Substitutions in a nanobody directed at the protease Prp

The surface that this nanobody covers on Prp, a ribosomal-processing cysteine protease from Lapidilactobacillus, consists of one side of a helix and the strands and loops beside it. Part of it is nonpolar, and part is acidic. All structures and binding effects described here come from computation, not measurement, and may be mistaken.

Target sequence: MIQVVLHHEGDLTTPIDGYRIYGHANYAEKGQDIVCAAVSVLSVTITDELEAPIIESHSDNTLGVTQFKDCPENRVLINALEHGLRSIQRDYGGFIAVNDATGGW

Starting nanobody sequence: EVQLVESGGGLVQTGDSLRLSCAASGSDLPFNNMAWFRQAPGKQRELVARVILTGKTFYADFAKVRFTISRDTAKQTVYLQMSSLRPEDTAVYYCAVRLGYRMYWGQGTQVTVSS

Computed backbone of the complex, before any changes:
Amino acid sequence: MIQVVLHHEGDLTTPIDGYRIYGHANYAEKGQDIVCAAVSVLSVTITDELEAPIIESHSDNTLGVTQFKDCPENRVLINALEHGLRSIQRDYGGFIAVNDATGGW
Amino acid sequence: EVQLVESGGGLVQTGDSLRLSCAASGSDLPFNNMAWFRQAPGKQRELVARVILTGKTFYADFAKVRFTISRDTAKQTVYLQMSSLRPEDTAVYYCAVRLGYRMYWGQGTQVTVSS
């Protein structure tokens, strides 16, 4: 199951200021897993476009972004990331979990 | 296996220009993100510049005016053109590439700028 943690700077109504994505969907065999592919393309593309991100990824299946510039361009990208991930969860809820966090990581 | 080979470092004088190169190999797919970082003695490694798959570039504030990142996709090679070099640019310069979630690092090339 893919685990997504969307971190908020204050309470759950405040902007997302970081995220972690880890694990495997196990929806299908490697190379045929459309859930893993959808999450990977979305997260990699958005992360690449961020201005001044701090990325702590160290493996093939773990991505962490703990900080990025507070700017309108990044907010649009993060909104798209959230909406895309929650949309995948809606359609494939047994294979991806999207959770919100506050405070410490 | 992904491999990165940096070249072009050396000893130069203040005001000189220098071009760093990094050849990446070990993947049939283009790298998503190719970057230069630097680390001065006793300091944290810091981003200098990066270029993403689409060709869009990003620079640290200190690099925006004096440095230019470019890429030759056919050669899987990233370049850092450094101009108006200063003693504070003295550092080990590291090439880095991203493929998927994973980040790969070169061994680094020393750049030393004398006054």

Numbering runs sequentially along each chain and follows no antibody scheme. At the outset, the nanobody's Asn32, in CDR1, rests on the target's Val44. From CDR2, Arg50 hydrogen-bonds to the backbone of Asp48 and Leu50, Ile52 lies against Asp48 and Glu49, Lys56 forms a salt bridge with Glu49, and Phe58 covers Glu49 and Glu51. From CDR3, Arg98 pairs with Asp48, while Tyr101 sits among Ser43, Val44 and Asp60 to Leu63. Each mutant is compared with the template, the best design so far, and substitutions always refer to the nanobody.

The mutant Y101H+R102S has a much lower predicted affinity. Tyr101 hydrogen-bonds to the target's Ser43 and, through its backbone, to Ser57, whereas Arg102 only grazes Asp60. The mutant cannot be placed reliably, and the smaller ring at 101 is the likelier cause.

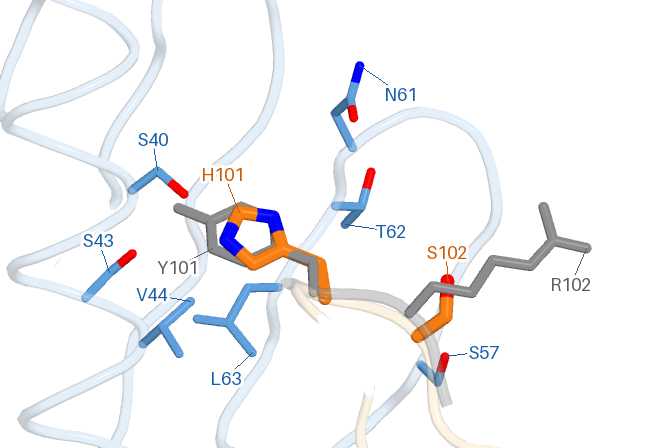
Y101H+R102S near the target's Ser43, Val44 and Leu63, with old side chains gray, new ones orange and target residues blue. These views use one predicted model apiece and draw its polar contacts as dashes; the text follows the consensus of the predictions, so the two can differ.

I52K+T54V+K56R is far less likely to bind, by the model. It alters the CDR2 residues facing the target's Asp48 and Glu49, and no dependable pose remains. Added positive charge might seem to suit these acids, but lysine may fit poorly where the branched Ile52 sat.

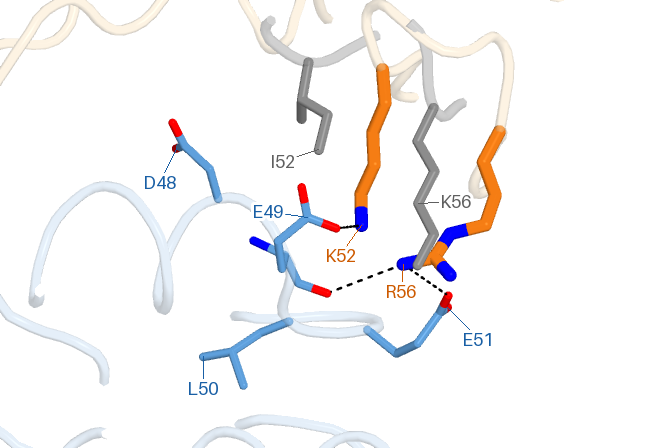
I52K and K56R beside the target's Asp48 and Glu49.

I52R+R98H+G100S is computed to be strongly unfavorable, and its position on the target is uncertain. Histidine, short and mostly neutral, would be a poor replacement in Arg98's salt bridge with Asp48, although either accompanying substitution could also be responsible.

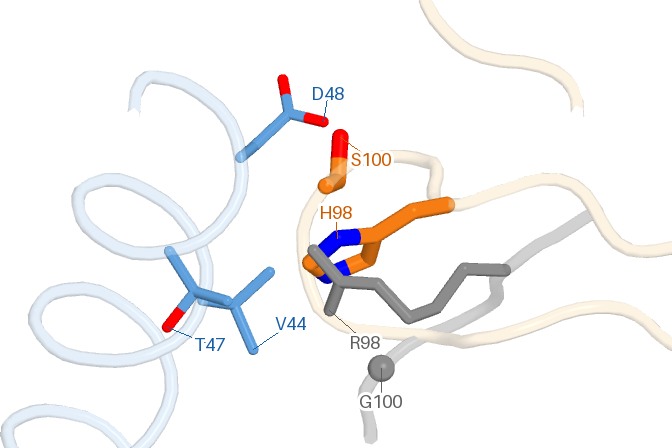
R98H and G100S near the target's Val44, Thr47 and Asp48.

With N33A+Y101F+M103L, predicted affinity is higher, and this mutant becomes the template. Phe101 gives up the hydrogen bonds to the target's Ser43 and Ser57 but gains contact with Ile21 and Ser40. Leu103 brushes Ile55 and Ser57, where methionine had no steady partner, and Ala33, like asparagine, only skims Asp48. The unchanged Arg50 now also lies against Pro53. Better nonpolar contact may explain the gain, but no single substitution can be credited.

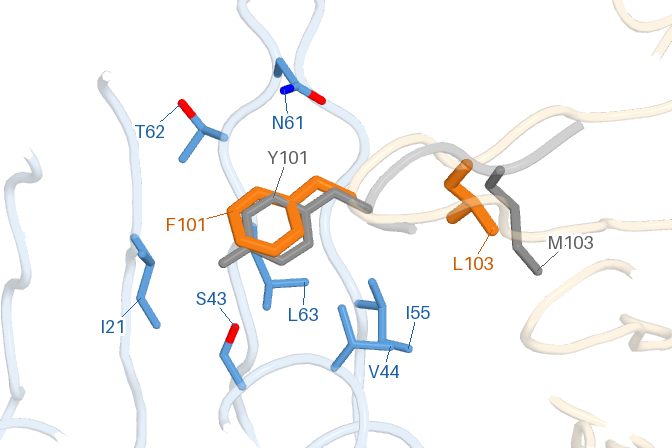
Y101F and M103L with the target's Ile21, Val44, Ile55 and Leu63.

T57K+F101Y is computed to be favorable and is carried forward. The restored tyrosine recovers the hydrogen bonds to the target's Ser43 and Ser57 while keeping Ile21 and Ser40. Nanobody position 57 makes no lasting contact as threonine or lysine, so the hydroxyl is the more evident explanation, though the two effects are not separated.

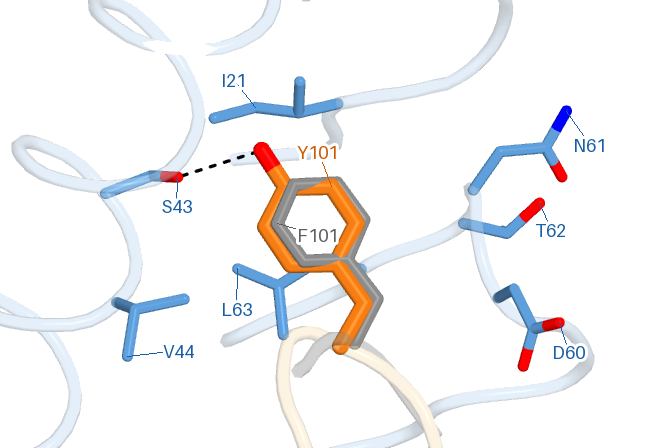
F101Y among the target's Ile21, Ser43, Val44 and Leu63.

Y101L lowers predicted affinity sharply, leaving no well-defined complex. Leucine is hydrophobic, but it lacks both the hydroxyl and the broad, flat ring that spans the target's Ile21, Val44 and Leu63. Hydrophobicity alone appears insufficient here.

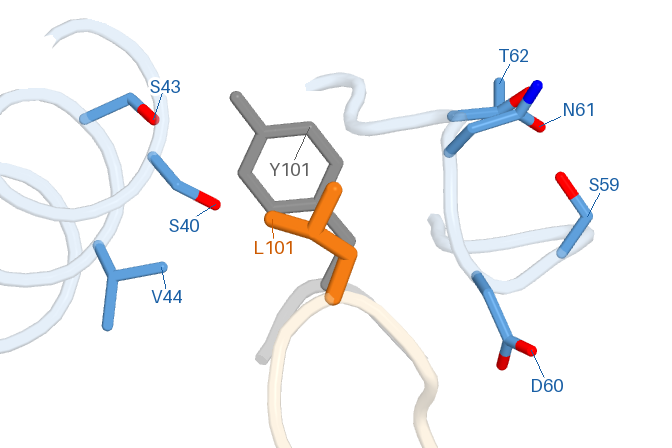
Y101L, laid onto the template's pose, near the target's Ser43, Val44 and Asn61.

By the model, R98K+Y101H+Y104H is much less likely to bind, and it has no reliable pose. Lysine keeps the charge that pairs with the target's Asp48 but has less reach than arginine, and Tyr104 was only at the fringe of Asp60. Losing Tyr101 could account for the result by itself.

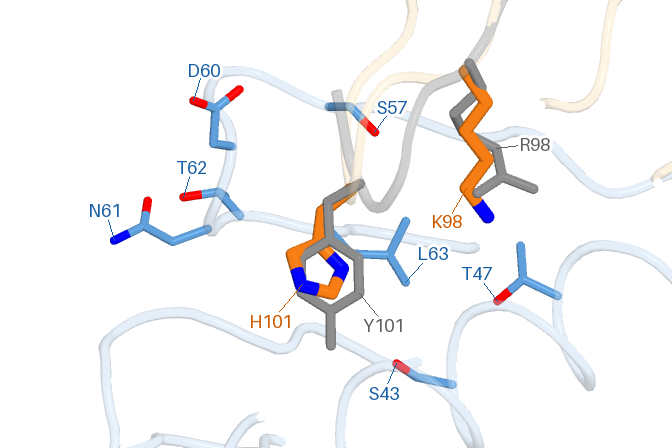
Y101H and R98K, laid onto the template's pose, near the target's Ser43, Thr47 and Leu63.

For R50G+L103F, the computed effect is very unfavorable. Glycine removes the side chain that hydrogen-bonds to the target's backbone at Asp48 and Leu50 and leans on Pro53, whereas Leu103 had only a glancing contact with Ser57. The mutant's placement is unresolved, with the loss at 50 the more obvious suspect.

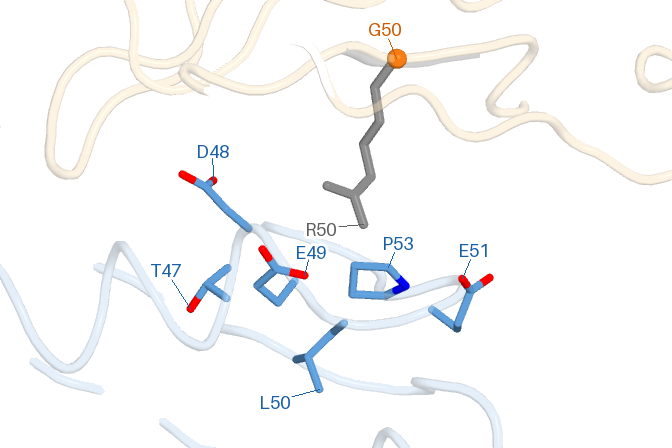
R50G, laid onto the template's pose, beside the target's Asp48, Leu50 and Pro53.

Y101H alone gives a far lower predicted affinity and no trustworthy pose. Histidine is aromatic and can hydrogen-bond, but it is probably too small and polar to cover the target's Ile21 and Leu63 while reaching Ser43. This substitution may therefore suffice to explain both earlier mutants containing it.

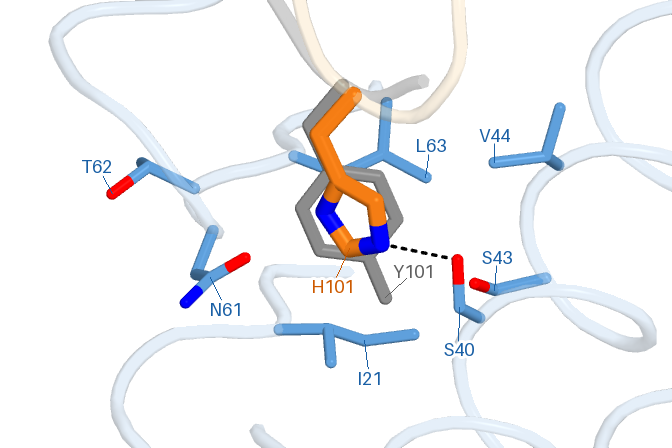
Y101H among the target's Ile21, Ser43, Val44 and Leu63.

R50M is computed to be highly unfavorable, and the nanobody no longer docks convincingly. Methionine is nearly as long as arginine but cannot donate hydrogen bonds to the target's backbone at Asp48 and Leu50. The charged guanidinium tip thus seems to be what matters.

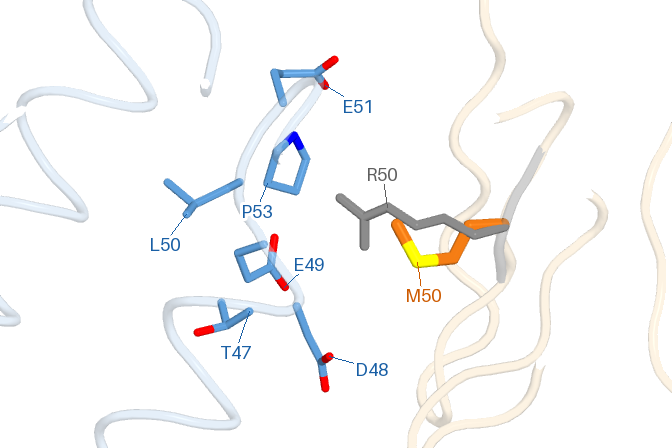
R50M, laid onto the template's pose, beside the target's Asp48, Leu50 and Pro53.

L103V makes binding much less likely in the model, with no settled pose. Leu103 merely grazes the target's Ser57, so the contacts do not explain so large an effect. Valine's short, β-branched side chain might disturb the shape of CDR3.

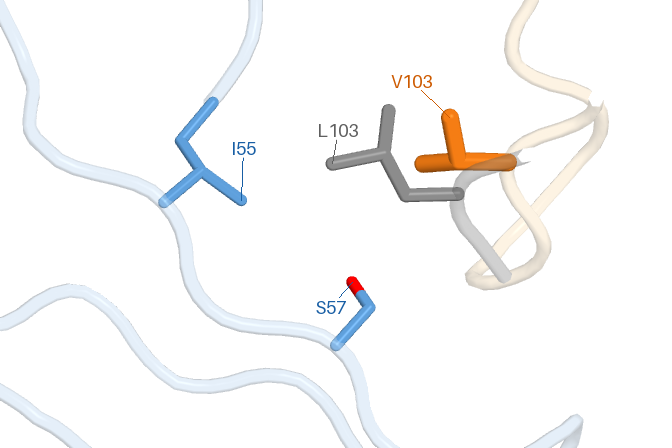
L103V near the target's Ile55 and Ser57.

Predicted affinity is far lower for Y101Q, which cannot be positioned with confidence. Glutamine could in principle hydrogen-bond to the target's Ser43, but it offers no ring to Ile21, Val44 and Leu63. A polar group alone is apparently not enough.

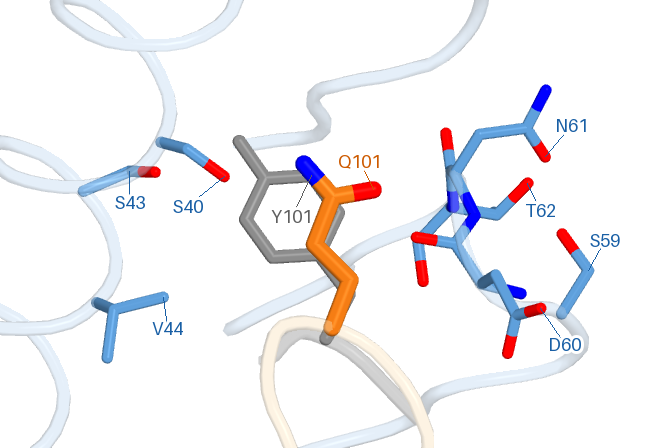
Y101Q, laid onto the template's pose, near the target's Ser43, Val44 and Asn61.

Y101R is much less likely to bind, according to the model, and yields no credible pose. Arginine has the length of a large residue, but it would bring a flexible, charged side chain among the target's nonpolar Ile21, Val44 and Leu63.

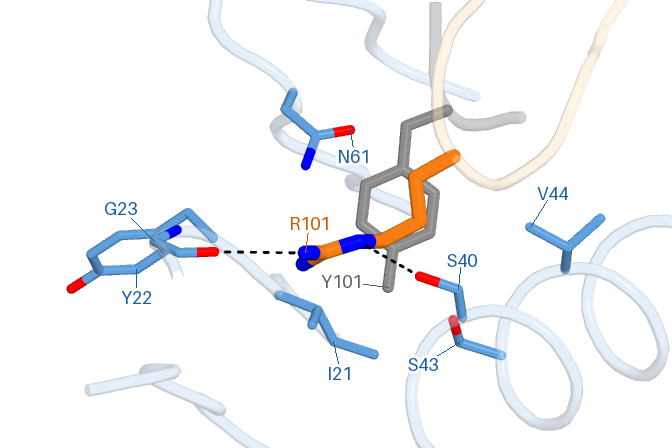
Y101R near the target's Ile21, Ser40, Ser43 and Val44.

The pair R50H+R98K is computed to be strongly unfavorable, leaving the binding geometry undetermined. Both original arginines engage the target's Asp48, one at its backbone and the other at its carboxylate. Histidine probably cannot reach as Arg50 does, and the cost of lysine at 98 remains unknown.

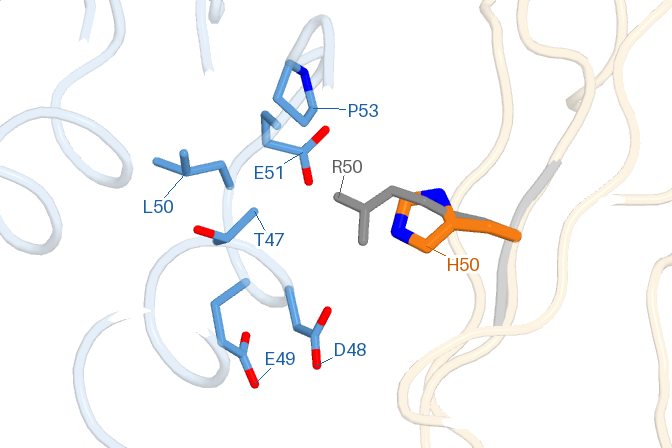
R50H, laid onto the template's pose, beside the target's Asp48, Leu50 and Pro53.

I52S+R102K+L103Q brings a large drop in predicted affinity and no dependable complex. In this template, Ile52 rests on the target's Asp48, and Arg102 lies against Ser59 and forms a salt bridge with Asp60. The mutant shortens that arginine to lysine and makes two nonpolar positions polar, and any of these changes could contribute.

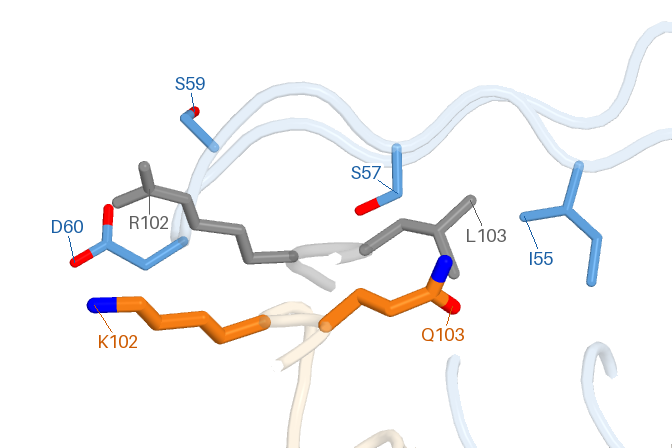
R102K and L103Q near the target's Ile55, Ser57, Ser59 and Asp60.

L103F raises predicted affinity and becomes the template. Where leucine only skimmed the target's Ser57, the larger phenylalanine settles against Ile55 on a strand. This nonpolar contact seems to outweigh the loss of Arg102's packing against Ser59 and Asp60. The result also points to R50G as the harmful half of R50G+L103F.

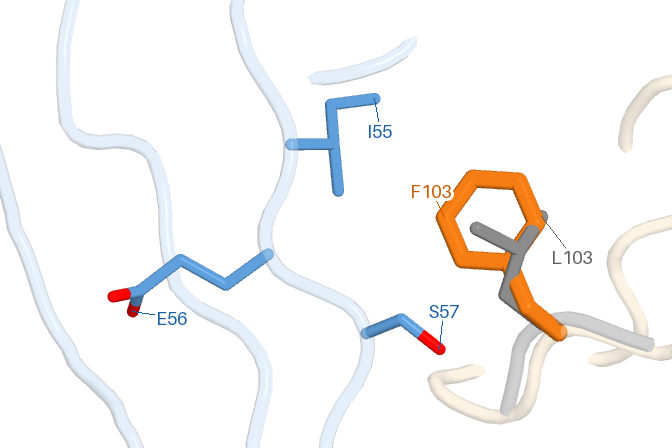
L103F beside the target's Ile55, Glu56 and Ser57.

K56T+Y101T is far less likely to bind, by the model, and lacks a reliable pose. Threonine at 56 cannot form the salt bridge with the target's Glu49. At 101 it retains a hydroxyl, but on a side chain probably too short to stand in for tyrosine.

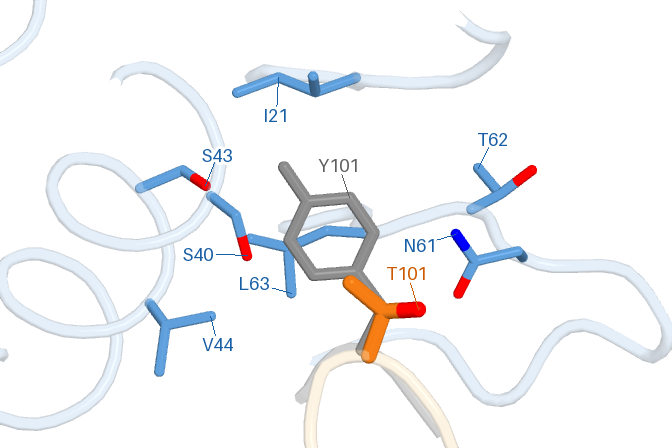
Y101T, laid onto the template's pose, near the target's Ile21, Ser43 and Leu63.

Predicted affinity is much lower for K56R+G100L+Y101F, although this mutant keeps a defined pose. Arg56 preserves the salt bridge with the target's Glu49, and Leu100, like glycine, only brushes Val44. Phe101 loses the Ser43 hydrogen bond and the Thr62 contact but gains Ser40 and a backbone hydrogen bond to Ser57. Phenylalanine was tolerated earlier, so the contacts hardly explain the size of the loss; the loop may need glycine's flexibility at 100.

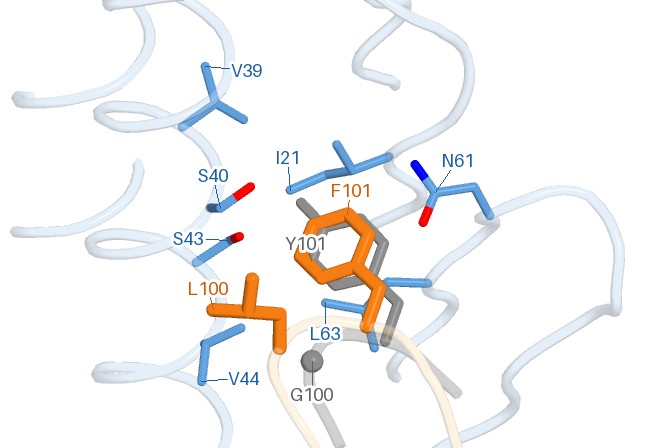
Y101F and G100L near the target's Ile21, Ser43, Val44 and Leu63.

The best design overall is the L103F mutant, which differs from the start by N33A+T57K+M103F. Its predicted affinity is much higher than the starting nanobody's, though the modelled interface is only moderately certain.

Final nanobody sequence: EVQLVESGGGLVQTGDSLRLSCAASGSDLPFNAMAWFRQAPGKQRELVARVILTGKKFYADFAKVRFTISRDTAKQTVYLQMSSLRPEDTAVYYCAVRLGYRFYWGQGTQVTVSS

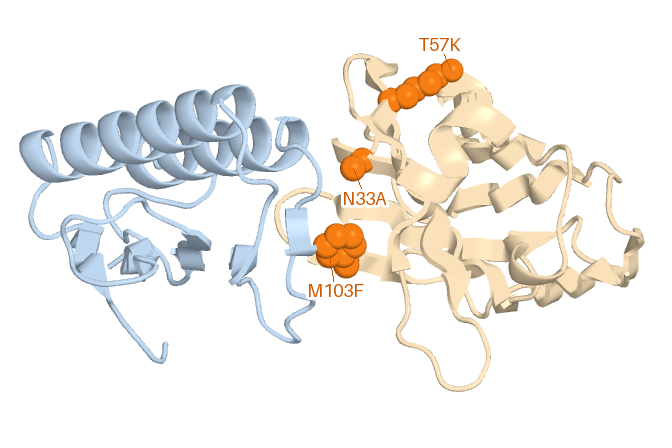
The whole final complex, with the target pale blue, the nanobody pale orange and side chains that differ from the start as orange spheres.

The predictions favor a large aromatic residue at nanobody position 101, preferably tyrosine, which covers the target's Ile21, Val44 and Leu63 and hydrogen-bonds to Ser43. They also favor arginine at 50, for the target's backbone at Asp48 and Leu50, and phenylalanine at 103, for Ile55. The salt bridges from Arg98 to Asp48 and from Lys56 to Glu49 appear worth keeping, as do Ile52 and Gly100, although these positions change only in combinations. Asn32 and Phe58 complete the interface and are untested. The substitutions to avoid, by the model, are histidine or a nonaromatic residue at 101, a side chain lacking arginine's reach and hydrogen-bond donors at 50, and valine at 103.